# Swaps in a nanobody against a DUF6950 family protein

The target was a DUF6950 family protein from the Rhizobium/Agrobacterium group.

Target sequence: MMCIEGALRAYVEAAEKQPVVWGESDCSAWAAKWVGAFHGRKLSVPHWRSQVEARQLIAEAGSLAALWTKVLSEYGLQQRYGAPEAGDVGIIETQVAGQVGVIFIHDALVVWRGEPAGARFLRPHPKAIVKVWALI

Starting nanobody, numbered sequentially rather than by an antibody scheme: QVQLQESGGGLVQAGGSLRLSCAASGIEVSISDAAWYRQTPGKQRERIAIITRGGITNYVDSVKGRFTISRDDAKNTMYLQMNSLIPEDTAVYYCNLDLRGRGLSFNFWGRGTQVTVSS

Backbone model:
């Protein structure tokens, strides 16, 4: 098993050249798929091919956080209530895109995928952090 | 995608001033150590000014007192004010953001802007 920091850097660097593809590498899927990439086991995620389908699935679950709760609990991750650690995944609330899936790095900074391509980095306001799951 | 775009370069006479700008997208300047580098043909790229995310600035001796690095977090932009320019300042100037962490860093570069100081 690779160390979290090295594996995370490789995962983020691979995303820099890749377009955002709904159902594969969008803001809902990319961060969750990091969990599967790290552990070497695929997540059981609902399939979608468009933003419209993603919104319908999210609405059926109640929220992106609710959808991730179902998927990640079935995968075996535990919610983290304390400070996020590097490699953890979570949901933040954004003004522009609503809830998005993120990967935490150092110092509670996050990386996530938004259109059109590559990774984006920010420090979320603490109140914007909706839910965090421990990677290990 | 992180992108850094320099602007403000050009041709200026010795003794003149220029202000370089570096607009960032995909990353917040405020969470990074921000720096300006320059490079002349045949030489290694040299860091000439840095402003840390904590706001501490440092300069190399050759520009100290003449150049000022700053940032505007609201505009997600950093600047280099260059005064009292001399021909030796002629170079391509690059902005750099370093998202520094313990064991995990990400480093981003602009494409560069030419500054030419004529005598």
């Amino acid at each position: 098993m690779m160390c979290i920091e090295g594996a995370l850097r490789a995962y983020v660097e691979a995303a820099e050249k890749q377009p955002v593809v709904w159902g594969e590498s969008d803001c809902s899927a990319w961060a969750a798929k990091w969990v599967g990439a790290f552990h070497g086991r695929k997540l059981s995620v609902p399939h979608w091919r468009s933003q419209v389908e993603a919104r319908q699935l999210i609405a059926e679950a109640g929220s992106l956080a609710a959808l991730w709760t179902k998927v990640l609990s079935e995968y075996g991750l535990q919610q983290r209530y304390g400070a996020p650690e590097a490699g953890d995944v979570g949901i933040i609330e954004t003004q522009v895109a609503g809830q998005v899936g993120v990967i935490f790095i150092h110092d509670a900074l996050v990386v996530w995928r938004g259109e059109p391509a590559g990774a984006r980095f920010l420090r979320p306001h603490p109140k914007a952090i909706v839910k965090v799951w421990a990677l290990i | 995608q992180v992108q850094l775009q320099e602007s403000g370069g050009g041709l200026v006479q010795a003794g003149g001033s220029l202000r370089l700008s570096c607009a960032a997208s995909g990353i917040e300047v405020s969470i990074s150590d921000a720096a300006w580098y320059r490079q002349t043909p045949g030489k290694q790229r040299e860091r000439i000014a840095i402003i840390t995310r904590g706001g501490i600035t440092n300069y190399v001796d050759s520009v100290k007192g003449r150049f000022t690095i700053s940032r505007d977090d609201a505009k997600n932009t950093m600047y280099l004010q260059m005064n009292s320019l001399i021909p030796e300042d002629t170079a391509v100037y690059y902005c750099n953001l370093d998202l520094r962490g313990r064991g995990l860093s990400f480093n981003f570069w602009g494409r560069g802007t030419q500054v030419t100081v004529s005598s």

However plausible, the structures and binding effects described here were computed, not measured.

## Step 1: G101R, G103R, F106W

The CDR3 swaps G101R, G103R and F106W were together predicted to boost binding greatly. Both glycines had only grazed the target. R101 now lay against target H106, D107 and L109 and formed a salt bridge with D107, despite the like charge of target R123 nearby, while R103 paired with target E5. W106 kept the phenylalanine's contacts with target V12, I105 and F121, though not R9. The new charge pairs probably helped, but no swap was tested alone. This design became the parent.

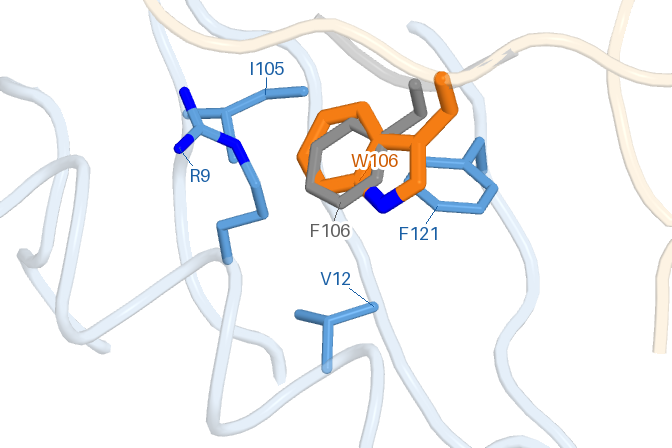
F106W, with the old side chain in gray, the new one in orange, and target R9, V12, I105 and F121 in blue. The close-ups each come from a single predicted structure, whose polar contacts are dashed; some don't hold up in repeat predictions, and the text doesn't count them.

## Step 2: R101G, S105A

With R101G and S105A in CDR3, the design scored far below the parent. Glycine gave up the salt bridge to target D107 and the packing around it, and binder E28 lost its hold on target L122 and R123. New backbone hydrogen bonds, including one from A105 to target R9, apparently could not compensate.

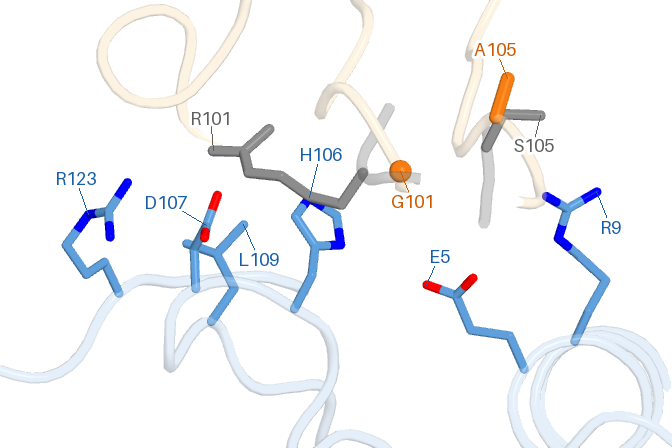
R101G and S105A with target R9, H106, D107 and L109.

## Step 3: R101G, L104F

Pairing R101G with L104F also ranked lower. The salt bridge to target D107 disappeared again. Binder L104 had rested against target E5, R9, I105 and H106, whereas the bulkier phenylalanine retained only E5. Either loss could have contributed.

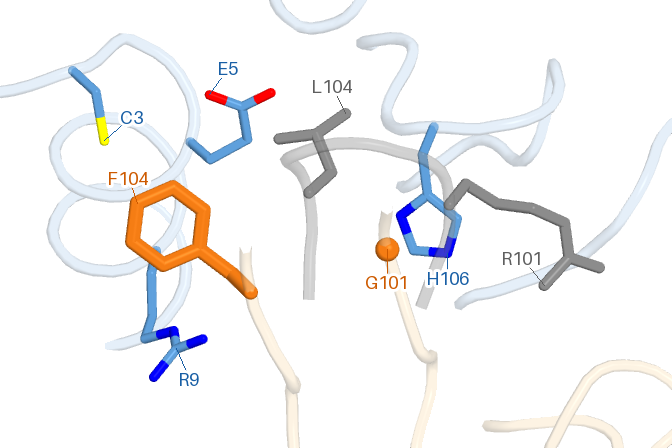
L104F and R101G near target E5, R9 and H106, with the old binder overlaid on the new pose.

## Step 4: G26Y, R103Q, W106I

G26Y in CDR1, with R103Q and W106I in CDR3, was far inferior by the score. No reliable binding pose emerged, so the new contacts were unknown. The swaps removed the charge that had paired with target E5 and the ring that had covered target V12, I105 and F121. They also added bulk where the binder's backbone had bonded to target F121.

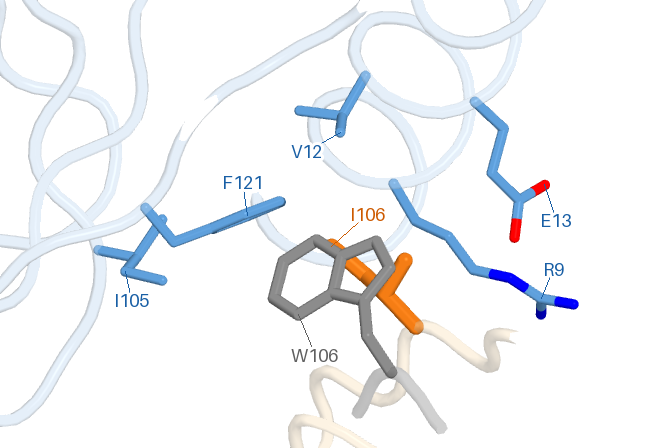
W106I among target R9, V12, I105 and F121.

## Step 5: G26Q, R101K, R102L

G26Q, R101K and R102L were predicted to diminish binding sharply. The nanobody could not be placed with confidence. Lysine preserved the charge that had faced target D107, leucine replaced an arginine lying against target H106, and glutamine added a side chain at the backbone link to target F121. The cause remained unresolved.

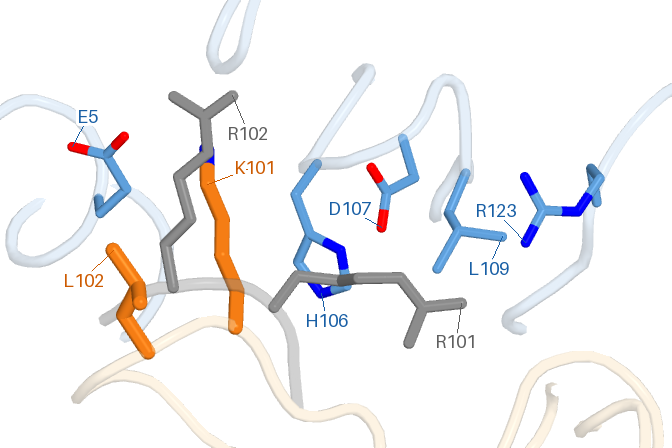
R101K and R102L beside target H106, D107, L109 and R123.

## Step 6: I31S, W106L

The variant with I31S in CDR1 and W106L in CDR3 ranked far lower, and its pose was uncertain. In the parent, I31 had nestled against target L109, F121 and L122, and W106 against target V12, I105 and F121. A polar serine and a smaller leucine probably covered this hydrophobic surface poorly.

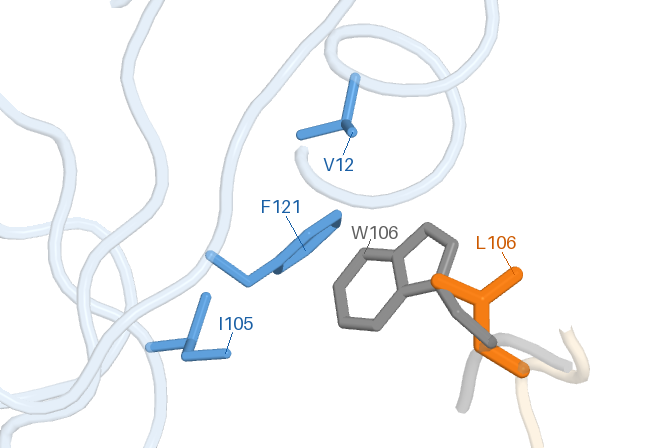
W106L overlaid on the parent's pose, with target V12, I105 and F121.

## Step 7: L99M, F108V

The modelled interface deteriorated badly with the CDR3 swaps L99M and F108V, leaving no dependable pose. Both original side chains had leaned on target F121. A flexible methionine and a short valine may have failed to enclose that ring.

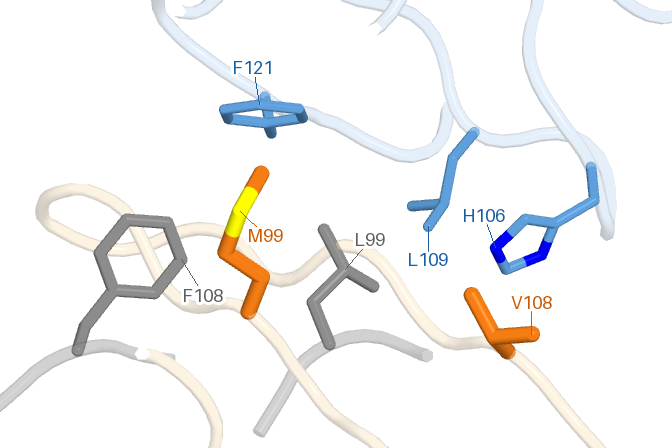
L99M and F108V with target H106, L109 and F121.

## Step 8: G26D, G54S

G26D in CDR1 and G54S in CDR2 scored above the parent. D26 kept the glycine's backbone hydrogen bond with target F121 and added packing and a salt bridge with target R120. Binder E28 gained a backbone bond with F121, while binder Q1 lost its bond with target A119. Position 54 made no steady contact before or after, so the aspartate was the likelier contributor. Both swaps passed into the new parent.

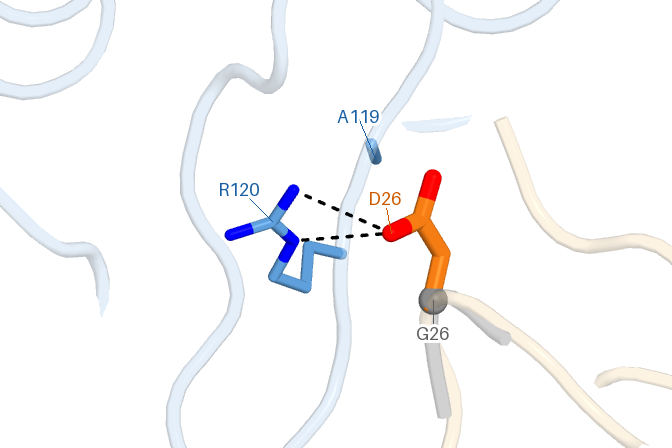
G26D next to target A119 and R120.

## Step 9: I31L, F108A

I31L with F108A ranked far below the new parent. No trustworthy pose was found. Alanine removed the ring that had met target F121, and leucine changed the branching of a side chain fitted against target L109, F121 and L122. Shape may have mattered at position 31, but the lost ring alone could have explained the result.

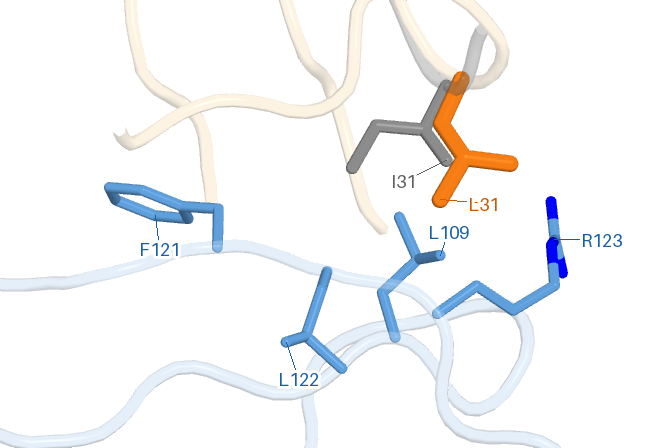
I31L superimposed on the parent's pose, near target L109, F121 and L122.

## Step 10: E28L, R102L

A large drop in binding was predicted for E28L in CDR1 with R102L in CDR3. The complex had no well-defined arrangement. E28 had touched target L122 and hydrogen-bonded to the backbone of target F121 and R123, while R102 had rested on target H106. Leucine side chains cannot form hydrogen bonds, which may have mattered at either site.

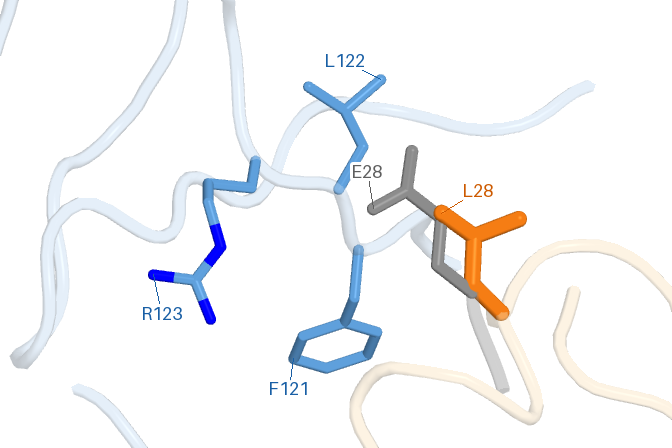
E28L alongside target F121, L122 and R123.

## Step 11: L99Y, R101Q

The CDR3 pair L99Y and R101Q was markedly inferior by the score and gave no convincing pose. Neutral glutamine could not replace the salt bridge to target D107, and tyrosine may have been too large for the leucine's place beside target F121.

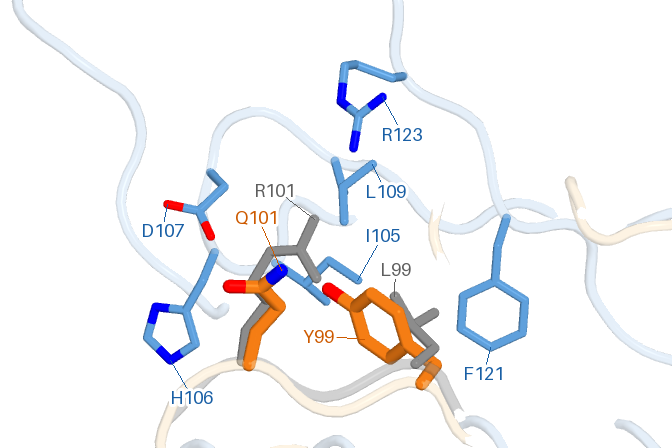
R101Q and L99Y with target H106, D107, L109 and F121.

## Step 12: E28Q, S105R

E28Q in CDR1 with S105R in CDR3 was superior by the score. Q28 made the same contacts as the glutamate with target F121, L122 and R123, and R105 kept the serine's backbone hydrogen bond to target R9. The contacts therefore did not explain the gain. The variant became the parent.

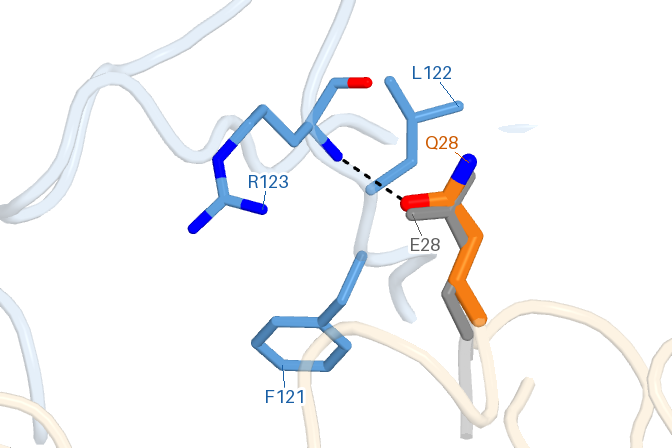
E28Q beside target F121, L122 and R123.

## Step 13: I27R, R105W, W106I

Combining I27R, R105W and W106I made the modelled interface deteriorate severely, with no reliable placement of the binder. I27R put a charge where a hydrophobic CDR1 side chain had met target F121, and W106I removed a ring from the same patch. Position 105 had bonded through its backbone, so the effect of tryptophan there was harder to judge.

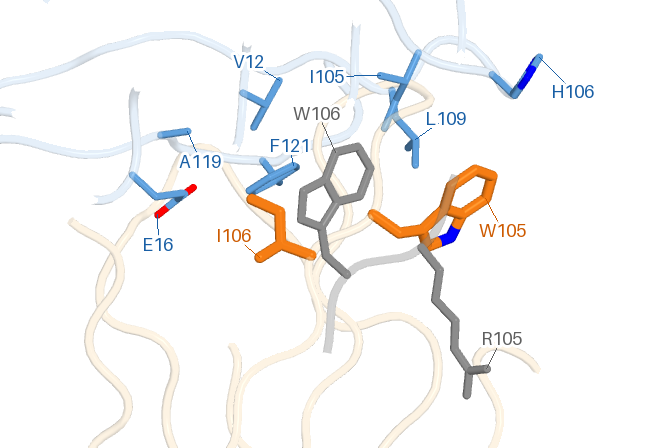
W106I and R105W laid onto the parent's pose, with target V12, I105 and F121.

## Step 14: R105A, W106F

R105A with W106F scored about level with the parent, which was retained. A105 only brushed target R9, where the arginine had made a backbone hydrogen bond. F106 still met target R9, V12 and F121, though no longer I105. This suggested that either aromatic ring could serve at binder position 106, and that R105 was dispensable.

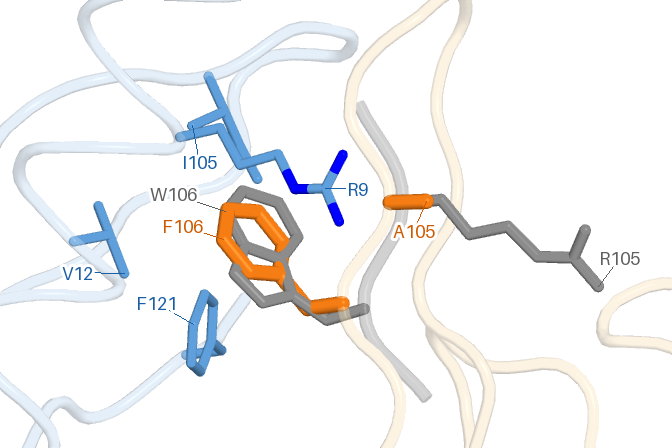
W106F and R105A with target R9, V12, I105 and F121.

## Step 15: I31V, R101K, R103Y

The design carrying I31V, R101K and R103Y ranked much lower. The shorter V31 kept target L109 but lost F121 and L122. K101 preserved the salt bridge to target D107, and Y103 lay against target E5 as the arginine had. Lost packing at position 31 was the most visible cost, although removing a positive charge near E5, or changing the side chain at 101, may also have counted.

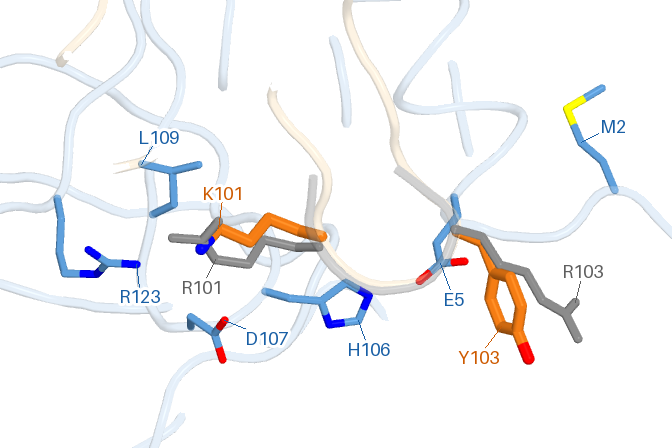
R101K and R103Y near target E5, H106, D107 and L109.

## Step 16: Q28D, R101V, R105M

Q28D, R101V and R105M were predicted to diminish binding substantially. V101 touched target H106, D107 and L109 but could form no salt bridge, and the shorter D28 lost the hydrogen bond to the backbone of target R123. M105 kept the backbone bond to target R9, although binder L104 lost contact with that residue. The missing polar interactions were a plausible cause.

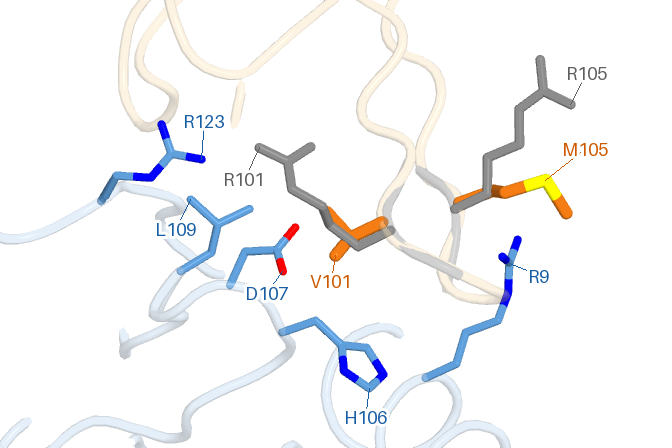
R101V and R105M with target R9, H106, D107 and L109.

## Step 17: I27V, R101F, R105L

With I27V, R101F and R105L, the nanobody scored far below the parent. F101 maintained packing against target H106 and L109 without the salt bridge to D107, again suggesting that packing alone was insufficient there. V27 also scarcely reached target F121, and L105 lost the backbone bond to target R9.

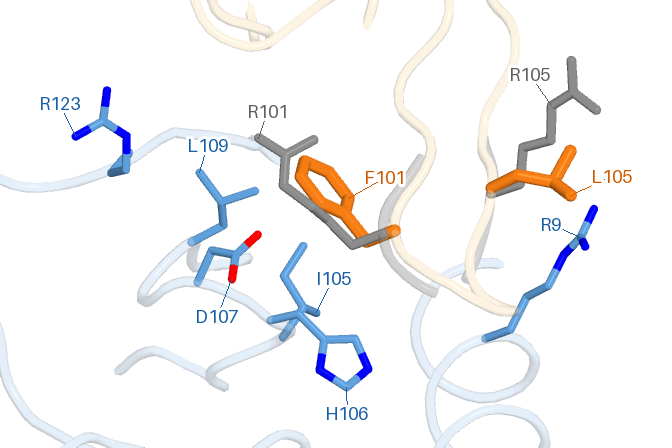
R101F and R105L among target R9, H106, D107 and L109.

## Step 18: D26T, I27V, I31T

The CDR1 swaps D26T, I27V and I31T ranked far lower and yielded no credible pose. T26 lacked the charge that had paired with target R120. The other swaps trimmed the isoleucines that together had covered target L109, F121 and L122, probably loosening the loop's hydrophobic fit.

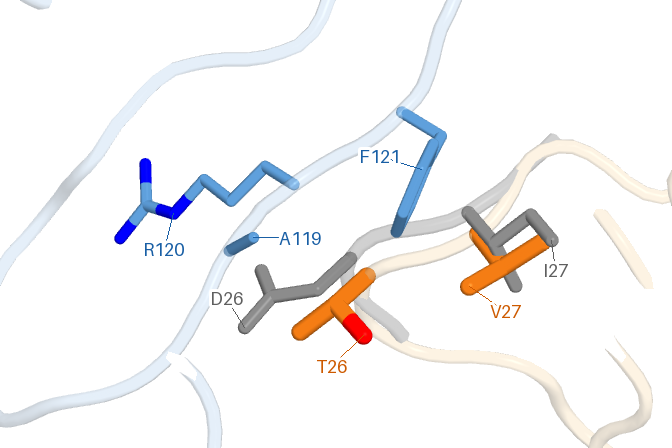
D26T and I27V overlaid on the parent's pose, with target A119, R120 and F121.

## The best design and what the predictions favored

The best design came from step 12 and carried G26D, E28Q, G54S, G101R, G103R, S105R and F106W. It ranked far above the starting nanobody, and its interface was predicted with confidence.

Final sequence: QVQLQESGGGLVQAGGSLRLSCAASDIQVSISDAAWYRQTPGKQRERIAIITRSGITNYVDSVKGRFTISRDDAKNTMYLQMNSLIPEDTAVYYCNLDLRRRRLRWNFWGRGTQVTVSS

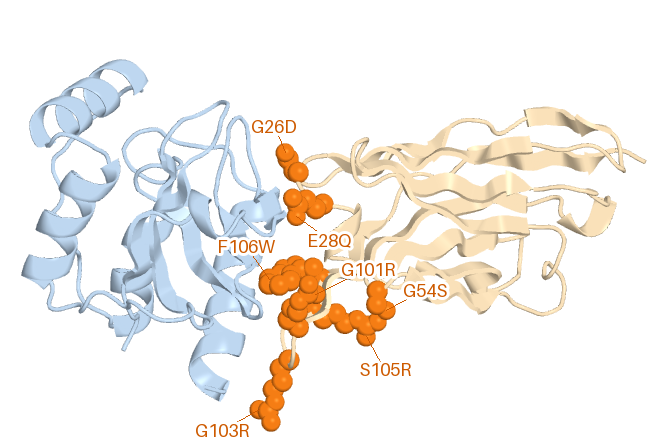
The final complex, with the target in pale blue, the binder in pale orange and the side chains that differ from the start as orange spheres.

The predictions favored a hydrophobic cluster around target F121, built from binder V2, I27, I31, L99, W106 and F108. The best-ranked designs kept isoleucine at 27 and 31, leucine at 99, phenylalanine at 108, and tryptophan or phenylalanine at 106. Binder L104 extended the packing to target E5, R9 and I105.

Around that core, they favored complementary charges: aspartate at 26 for target R120, arginine at 101 for target D107, and arginine at 103 near target E5, although that last salt bridge was absent from the final model. Binder R102 rested on target H106, and glutamine or glutamate at 28 reached the backbone of target R123. Binder position 105 appeared less demanding.

Designs ranked lower when they shrank the core's aliphatic side chains or made them polar, put aliphatic residues at 106 or 108, or replaced R101, even with lysine. Because every step combined swaps, these preferences for single positions remained inferences.